The target, a sporulation protein from Bacillaceae: MLLRKYMSLNGVGSAMIDLTLPKDHYRKGEKLSGKFHINGGIVDQLLTKIECQLVMIYENGKKEEIIDTRIVAITHALETEEKDMYSFVYQIPDDLPGEHAGARYLFRTKLKFEEGQDSVDEDYVTIQ

The starting design, a 90-residue minibinder: NNINIYIHMSKKNAEEVFEEIEEELEEILEEDKGVKFVPTFILRKEKATLEFSFENLSDEQLAEVLKAIKEVLGDEEFKIEIFNLGGEEQ

Computed backbone of the complex, before any changes:
């Protein structure tokens, strides 16, 4: 038990999050619907937030800019191996540079706990 | 009623306002386990959007929720949008 807690605080065996998107390519201004899937780890953990950011990566991957941040407030004592799901609905901005401008986009999702390292998921998308 | 409420305001103090509204709404709804409530804080540049999503919200509960939101917002500059998402017919 104590060893598992110390491992979990360092991200080993922590609960995981996965953003499921309906497709990997979108137009500017398009509304998308997806889901956050949470899977419990090897110890019980108190979830506090799901943070999902649209990140623009440019200059051949050398720079990134956070476009939007979405934080879903949760307070949930997630049991070992427990599964949970949250809806994700997002309006893609209509003023973003396209791929022809050298920009790449990803959704960076973090599952935050009362204590310990965040669990991170990244999903690349094409926005035209 | 399946309802989404969006409050658009500047980022200044928006997170504190969001947390206060969340607490008030949790208290209003805690006795009704049939209501699903998901608060979401959205930040883009210098603007924030506070999203409050509800499933199975009664008309009386909606009135209480809107009253609580307006009391927390007070004199803050904001824009509010309310969408009914269910197949509920008027």
């Amino acid at each position: 038990m104590l060893l598992r807690k110390y491992m979990s605080l360092n991200g080993v065996g922590s609960a995981m999050i996965d953003l499921t998107l309906p497709k990997d390519h979108y137009r500017k201004g398009e509304k998308l619907s997806g889901k956050f899937h949470i899977n419990g780890g090897i110890v019980d953990q108190l979830l506090t937030k799901i943070e999902c950011q649209l990140v623009m990566i440019y200059e051949n991957g050398k720079k990134e800019e956070i476009i939007d941040t979405r934080i879903v407030a949760i307070t949930h004592a997630l049991e070992t191996e427990e599964k949970d799901m949250y809806s994700f609905v997002y309006q893609i901005p209509d003023d973003l540079p396209g791929e022809h401008a050298g920009a790449r986009y990803l959704f960076r999702t973090k599952l935050k706990f009362e204590e310990g390292q965040d669990s991170v998921d990244e999903d690349y998308v094409t926005i035209q | 009623n399946n309802i989404n409420i969006y409050i658009h305001m500047s980022k200044k103090n928006a997170e504190e306002v969001f947390e206060e509204i969340e607490e008030e709404l949790e208290e209003i709804l805690e006795e009704d386990k049939g209501v699903k409530f998901v608060p979401t804080f959205i930040l883009r540049k210098e603007k924030a959007t506070l999203e409050f999503s509800f499933e199975n919200l009664s008309d009386e509960q909606l009135a209480e929720v809107l009253k609580a939101i307006k009391e927390v917002l007070g004199d803050e500059e904001f824009k509010i949008e309310i969408f009914n998402l269910g197949g509920e017919e008027q």

The site lay mainly along the target strand running from I67 to A73, with P93 and D95 in a nearby loop. Every structure and binding outcome here was computed, and none was measured in an experiment.

The binder's second strand paired with that target strand, through backbone hydrogen bonds from binder P39, F41 and L43 to target A73, I71 and T69, respectively. Binder T40, I42 and E51 gathered around target R70, while binder R44 reached target D68, P93 and D95. From the binder's first helix, F18 rested against target A73.

## Round 1: I42F and L43M

In this binder, I42F with L43M sharply reduced predicted binding. Both positions sat on the pairing strand, where I42 had leaned on target R70 and the L43 backbone had bonded to target T69. The variant could not be placed reliably on the target. A phenyl ring may have been too bulky beside R70, but the swaps were not separated. The starting design remained the current lead.

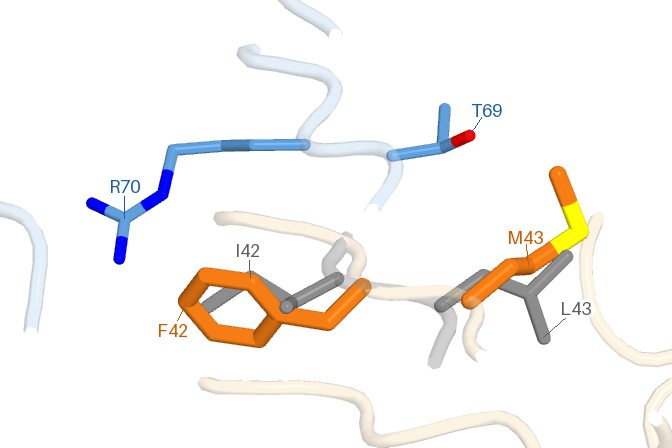
Binder swaps I42F and L43M beside target T69 and R70, with old side chains in gray, new ones in orange and target residues in blue. Dashes in these pictures mark polar contacts in a single prediction; the text follows the consensus of the predictions, so the two can differ.

## Round 2: P39W and R44N

P39W with R44N appeared highly detrimental to modelled binding. Binder P39 had nestled against target A73, and binder R44 had formed salt bridges with target D68 and D95. No dependable complex emerged. Asparagine lacks arginine's reach and charge, and tryptophan needs much more room than proline, so either swap could have been responsible.

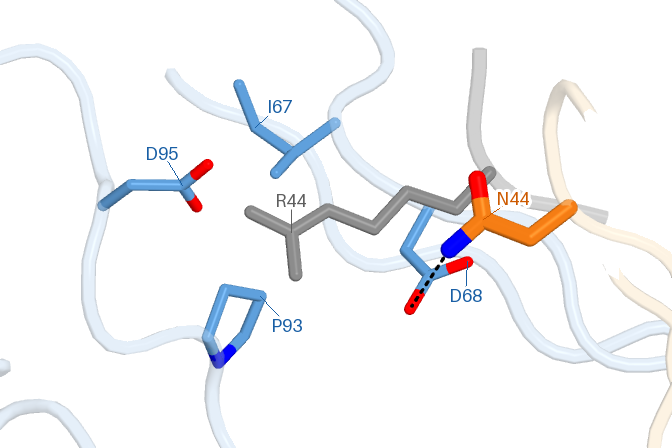
Binder R44N with target I67, D68, P93 and D95.

## Round 3: T40W and K45V

The predicted verdict on T40W with K45V was much weaker binding. On the pairing strand, T40 had lain against target R70 and V72, while K45, in the following loop, had only grazed target D95. The variant's position was uncertain. Crowding by tryptophan was one plausible cause, and losing a positive charge near an aspartate was another.

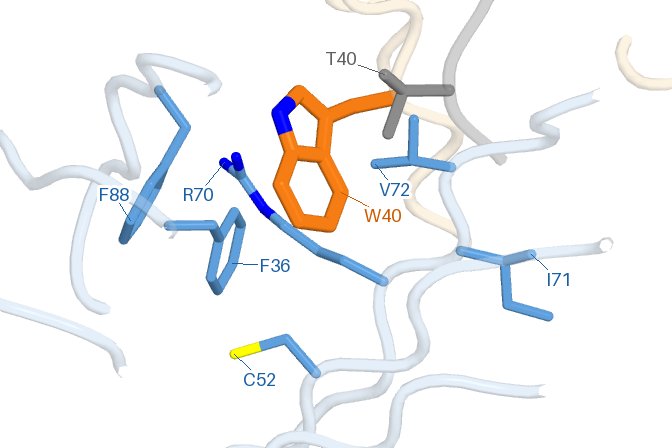
Binder T40W among target residues including R70, I71 and V72.

## Round 4: L29A and E51V

With L29A and E51V, the binder was predicted to bind far more weakly than the current lead. L29, in the first helix, had made no lasting target contact, whereas E51, on the third strand, had formed a salt bridge with target R70. No clear binding geometry remained. Valine cannot supply that charge pairing, though trimming the leucine might also have loosened the binder's own fold.

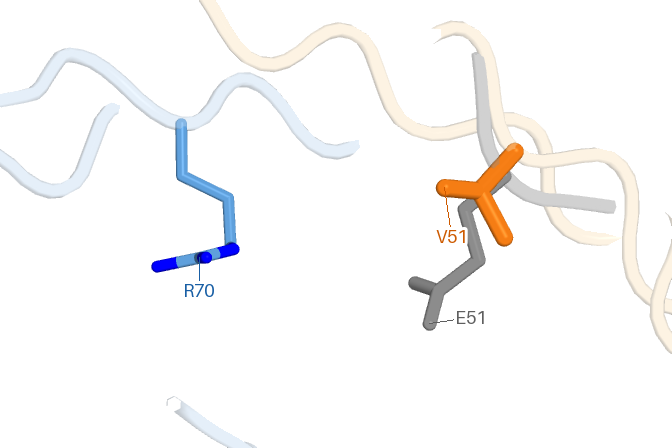
Binder E51V beside target R70.

## Round 5: F18H and E51Y

In this binder, F18H with E51Y greatly lowered computed binding. Binder F18 had offered a nonpolar surface to target A73, and binder E51 a negative charge to target R70. Histidine made the former more polar and tyrosine removed the latter. Both might have mattered, but the modelled complex was too uncertain to show new contacts.

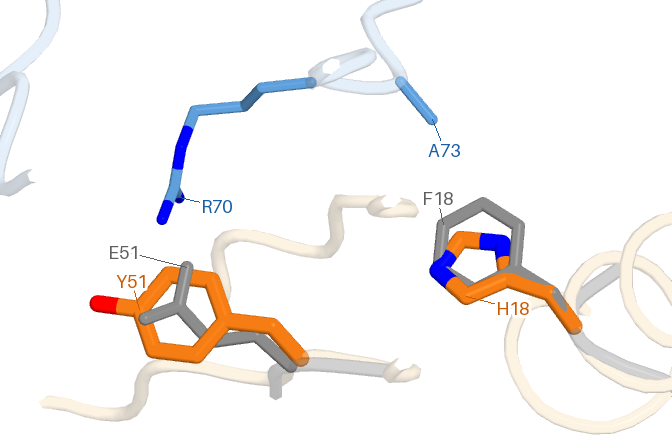
Binder F18H and E51Y, laid onto the earlier design's pose, with target R70 and A73.

## Round 6: R44A

R44A alone appeared very damaging to predicted binding. The binder's arginine had stretched along target D68 and P93 and paired its charge with target D68 and D95. With only a methyl group left, the binder found no convincing placement. This isolated swap suggested that the acidic patch called for arginine's length, its charge or both.

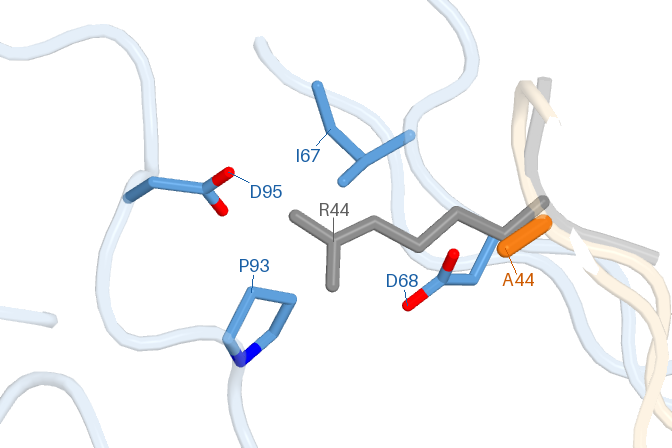
Binder R44A with target I67, D68, P93 and D95.

## Round 7: L43Q

The computed verdict on L43Q was that binding held about steady. Glutamine kept the backbone hydrogen bond to target T69, which probably explained the tolerance, since that bond did not involve the side chain. Next door, binder R44 lost its salt bridge to target D68 and gained contact with target I67. The swap was not carried forward.

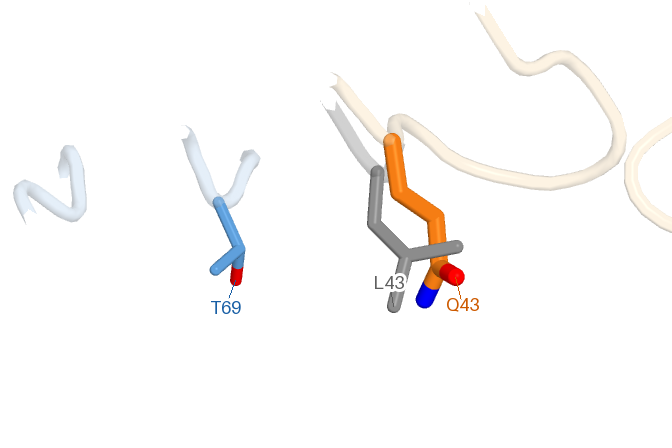
Binder L43Q beside target T69.

## Round 8: I42K

With I42K, the binder was expected to bind much more weakly than the current lead. Isoleucine had rested against target R70, and the lysine variant had no trustworthy bound arrangement. Repulsion was a reasonable explanation, because the swap put a positive charge beside the target's arginine.

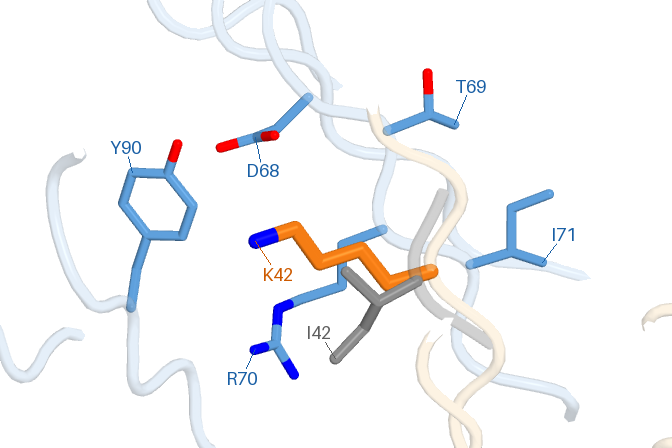
Binder I42K, laid onto the earlier design's pose, with target D68, T69, R70, I71 and Y90.

## Round 9: F41A and E51W

In this binder, F41A with E51W reduced predicted binding. Binder F41 had covered target I71 as well as bonding to its backbone, and binder E51 had paired with target R70. The new contacts could not be resolved. Alanine offered little hydrophobic surface and tryptophan no negative charge, so either could have weakened the interface.

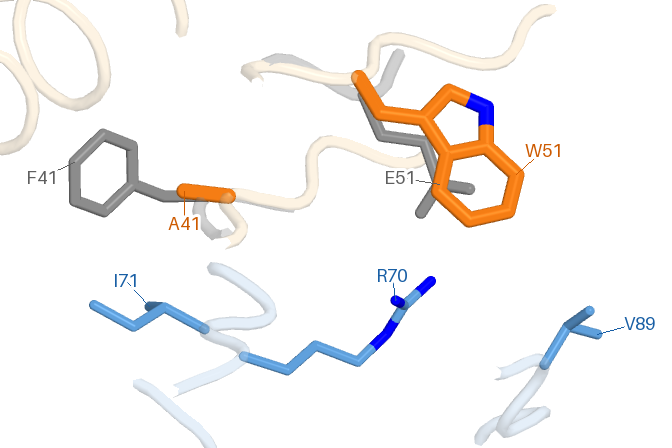
Binder F41A and E51W with target R70, I71 and V89.

## Round 10: R44Y

R44Y appeared strongly detrimental to computed binding. As with alanine, the binder lost the charge that had engaged target D68 and D95, and no reliable complex formed. Tyrosine is large and can hydrogen-bond, so bulk and polarity alone seemed unable to stand in for arginine.

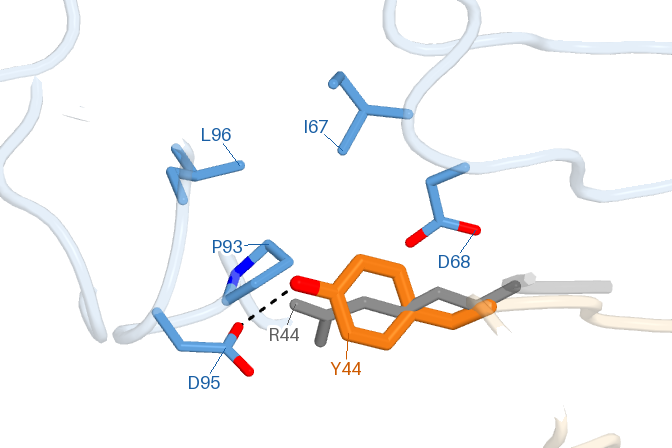
Binder R44Y with target I67, D68, P93, D95 and L96.

## Round 11: E26K and F41L

The predicted verdict on E26K with F41L was improved binding. In the binder's first helix, E26 had made no consistent target contact, but K26 hydrogen-bonded to target T75. On the strand, L41 preserved both the backbone bond and the hydrophobic contact with target I71. The gain might have come from lysine's longer reach, a better fit by leucine or both. The pair was kept in the new current lead.

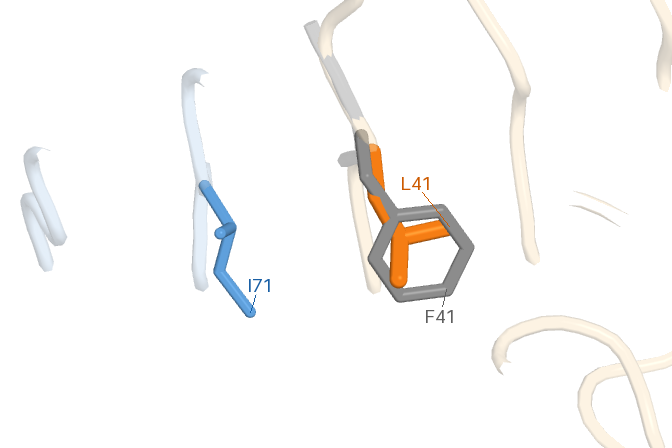
Binder F41L beside target I71.

## Round 12: L41K and R44L

With L41K and R44L, modelled binding was far weaker than that of the current lead. Binder L41 had met the nonpolar target I71, and binder R44 the acidic target D68 and D95. The swaps put charge at the hydrophobic position and hydrocarbon at the charged one. Both looked like mismatches, although the variant's placement was too doubtful to confirm either.

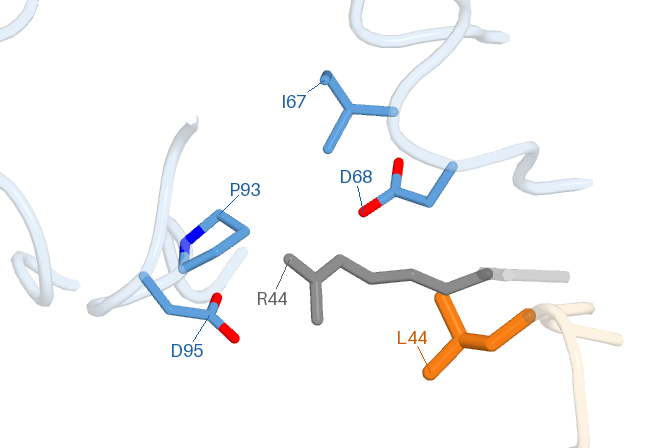
Binder R44L with target I67, D68, P93 and D95.

## Round 13: E22V

In this binder, E22V boosted predicted binding. E22, in the first helix, had only brushed target A73, and valine made no persistent target contact. Binder T40 also lost its contact with target V72, so the contacts did not explain the gain. Removing a charge near a nonpolar patch may have helped. V22 joined K26 and L41 in the current lead.

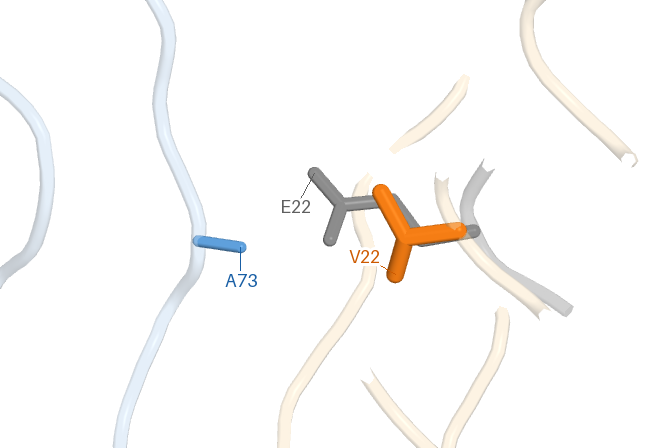
Binder E22V near target A73.

## Round 14: L41P

L41P appeared severely detrimental to modelled binding. Leucine had engaged target I71 through both its side chain and its backbone, and the proline variant had no well-defined bound position. Proline lacks a backbone amide hydrogen and fits poorly within a strand, so it probably disrupted the pairing itself.

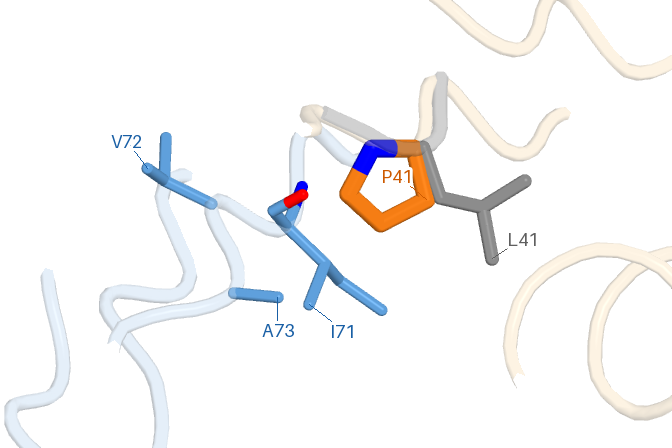
Binder L41P, laid onto the earlier design's pose, with target I71, V72 and A73.

## Round 15: P39V and I42Q

The computed verdict on P39V with I42Q was greatly improved binding. Binder Q42 still lay against target R70, as isoleucine had, and added a hydrogen bond to it. Binder V39 kept the backbone bond to target A73 but gave up proline's packing there.

The binder's first helix also engaged differently: F18 gained contact with target I71, V22 settled against target A73, and K26 traded its hydrogen bond to target T75 for packing. Binder R44 lost its salt bridge to target D95. Valine's preference for strands and glutamine's ability to accept a hydrogen bond from arginine could both have contributed, but neither swap was tried alone. Both entered the current lead.

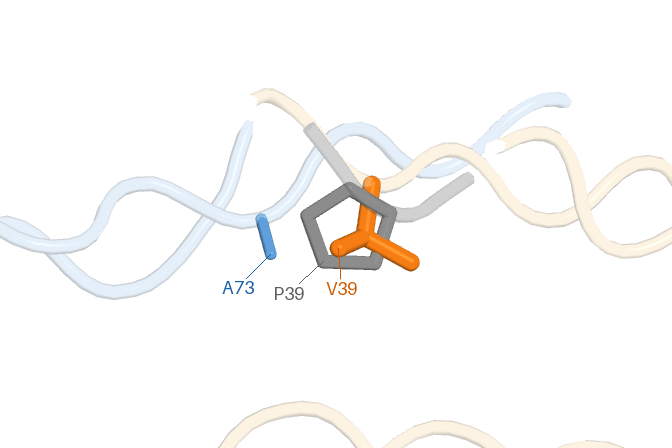
Binder P39V beside target A73.

## Round 16: L41F and E51Q

With L41F and E51Q, the binder was predicted to bind far more weakly than the current lead. Binder L41 had sat against target I71 and binder E51 had paired with target R70, but the variant gave no credible complex. Phenylalanine had been accommodated in the starting design, which cast suspicion on glutamine's missing charge. Still, the ring might have fitted less well in the altered interface.

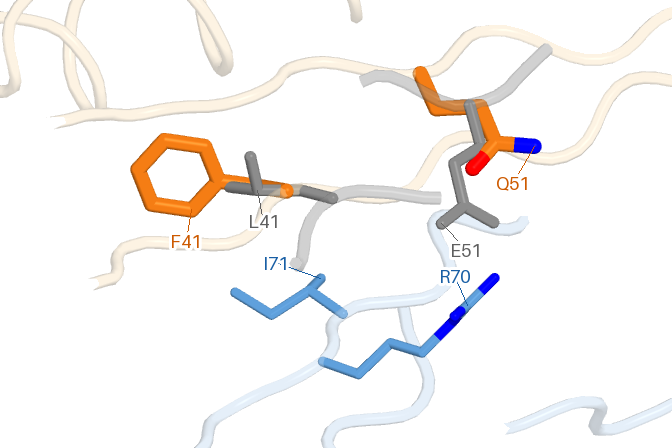
Binder L41F and E51Q with target R70 and I71.

## Round 17: E51W

In this binder, E51W alone cut predicted binding steeply. The salt bridge to target R70 disappeared, and tryptophan made no stable target contact in its place. Binder R44 also switched its salt bridge from target D68 to D95. The result supported the inference that losing E51 had hurt the earlier paired swaps too. The current lead stayed unchanged.

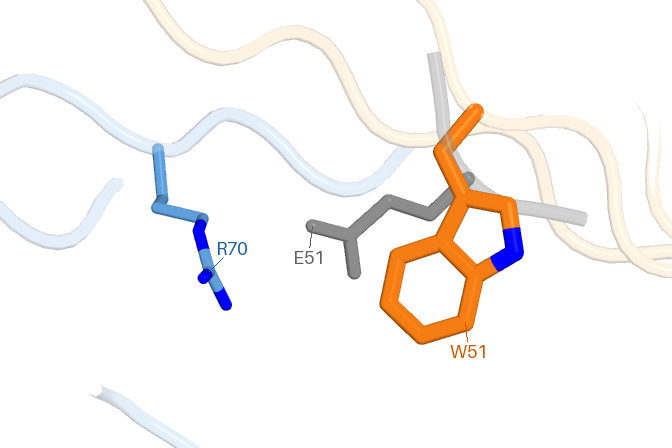
Binder E51W near target R70.

## The final design

The best design overall was the one from round 15: NNINIYIHMSKKNAEEVFEEIVEELKEILEEDKGVKFVVTLQLRKEKATLEFSFENLSDEQLAEVLKAIKEVLGDEEFKIEIFNLGGEEQ

It carried E22V, E26K, P39V, F41L and I42Q, and was predicted to bind far better than the start, with a confidently modelled interface. Around the paired strands, binder E19 and K45 formed salt bridges with target K49 and D95, respectively. Binder F37 rested on target T75, and binder T40 was again touching target V72.

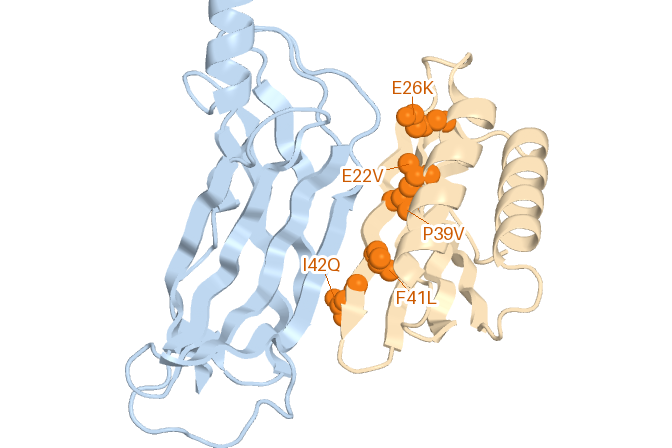
The whole final complex, with the target in pale blue, the binder in pale orange and side chains that differ from the start as orange spheres.

## What this target wants

The predictions favored a binder strand whose backbone at positions 39, 41 and 43 paired with target A73, I71 and T69. The best version had valine at 39 and a hydrophobic leucine at 41, while 43 accepted either leucine or glutamine. Along the binder's first helix, the favored combination was F18 and a nonpolar V22 over target A73, with K26 reaching target T75. Of the retained swaps, only E22V showed its predicted benefit in isolation.

The predictions also favored matched charges: glutamate at binder 51 for target R70, a neutral glutamine at binder 42 to hydrogen-bond with that same arginine, and arginine at binder 44 for the patch around target D68 and D95. The clearest things to avoid in the binder were proline at 41, lysine at 42, and uncharged replacements for R44 or E51. Bulky aromatics at 39, 40 or 42, and alanine or lysine at 41, also fared poorly, though each was tested only alongside another swap.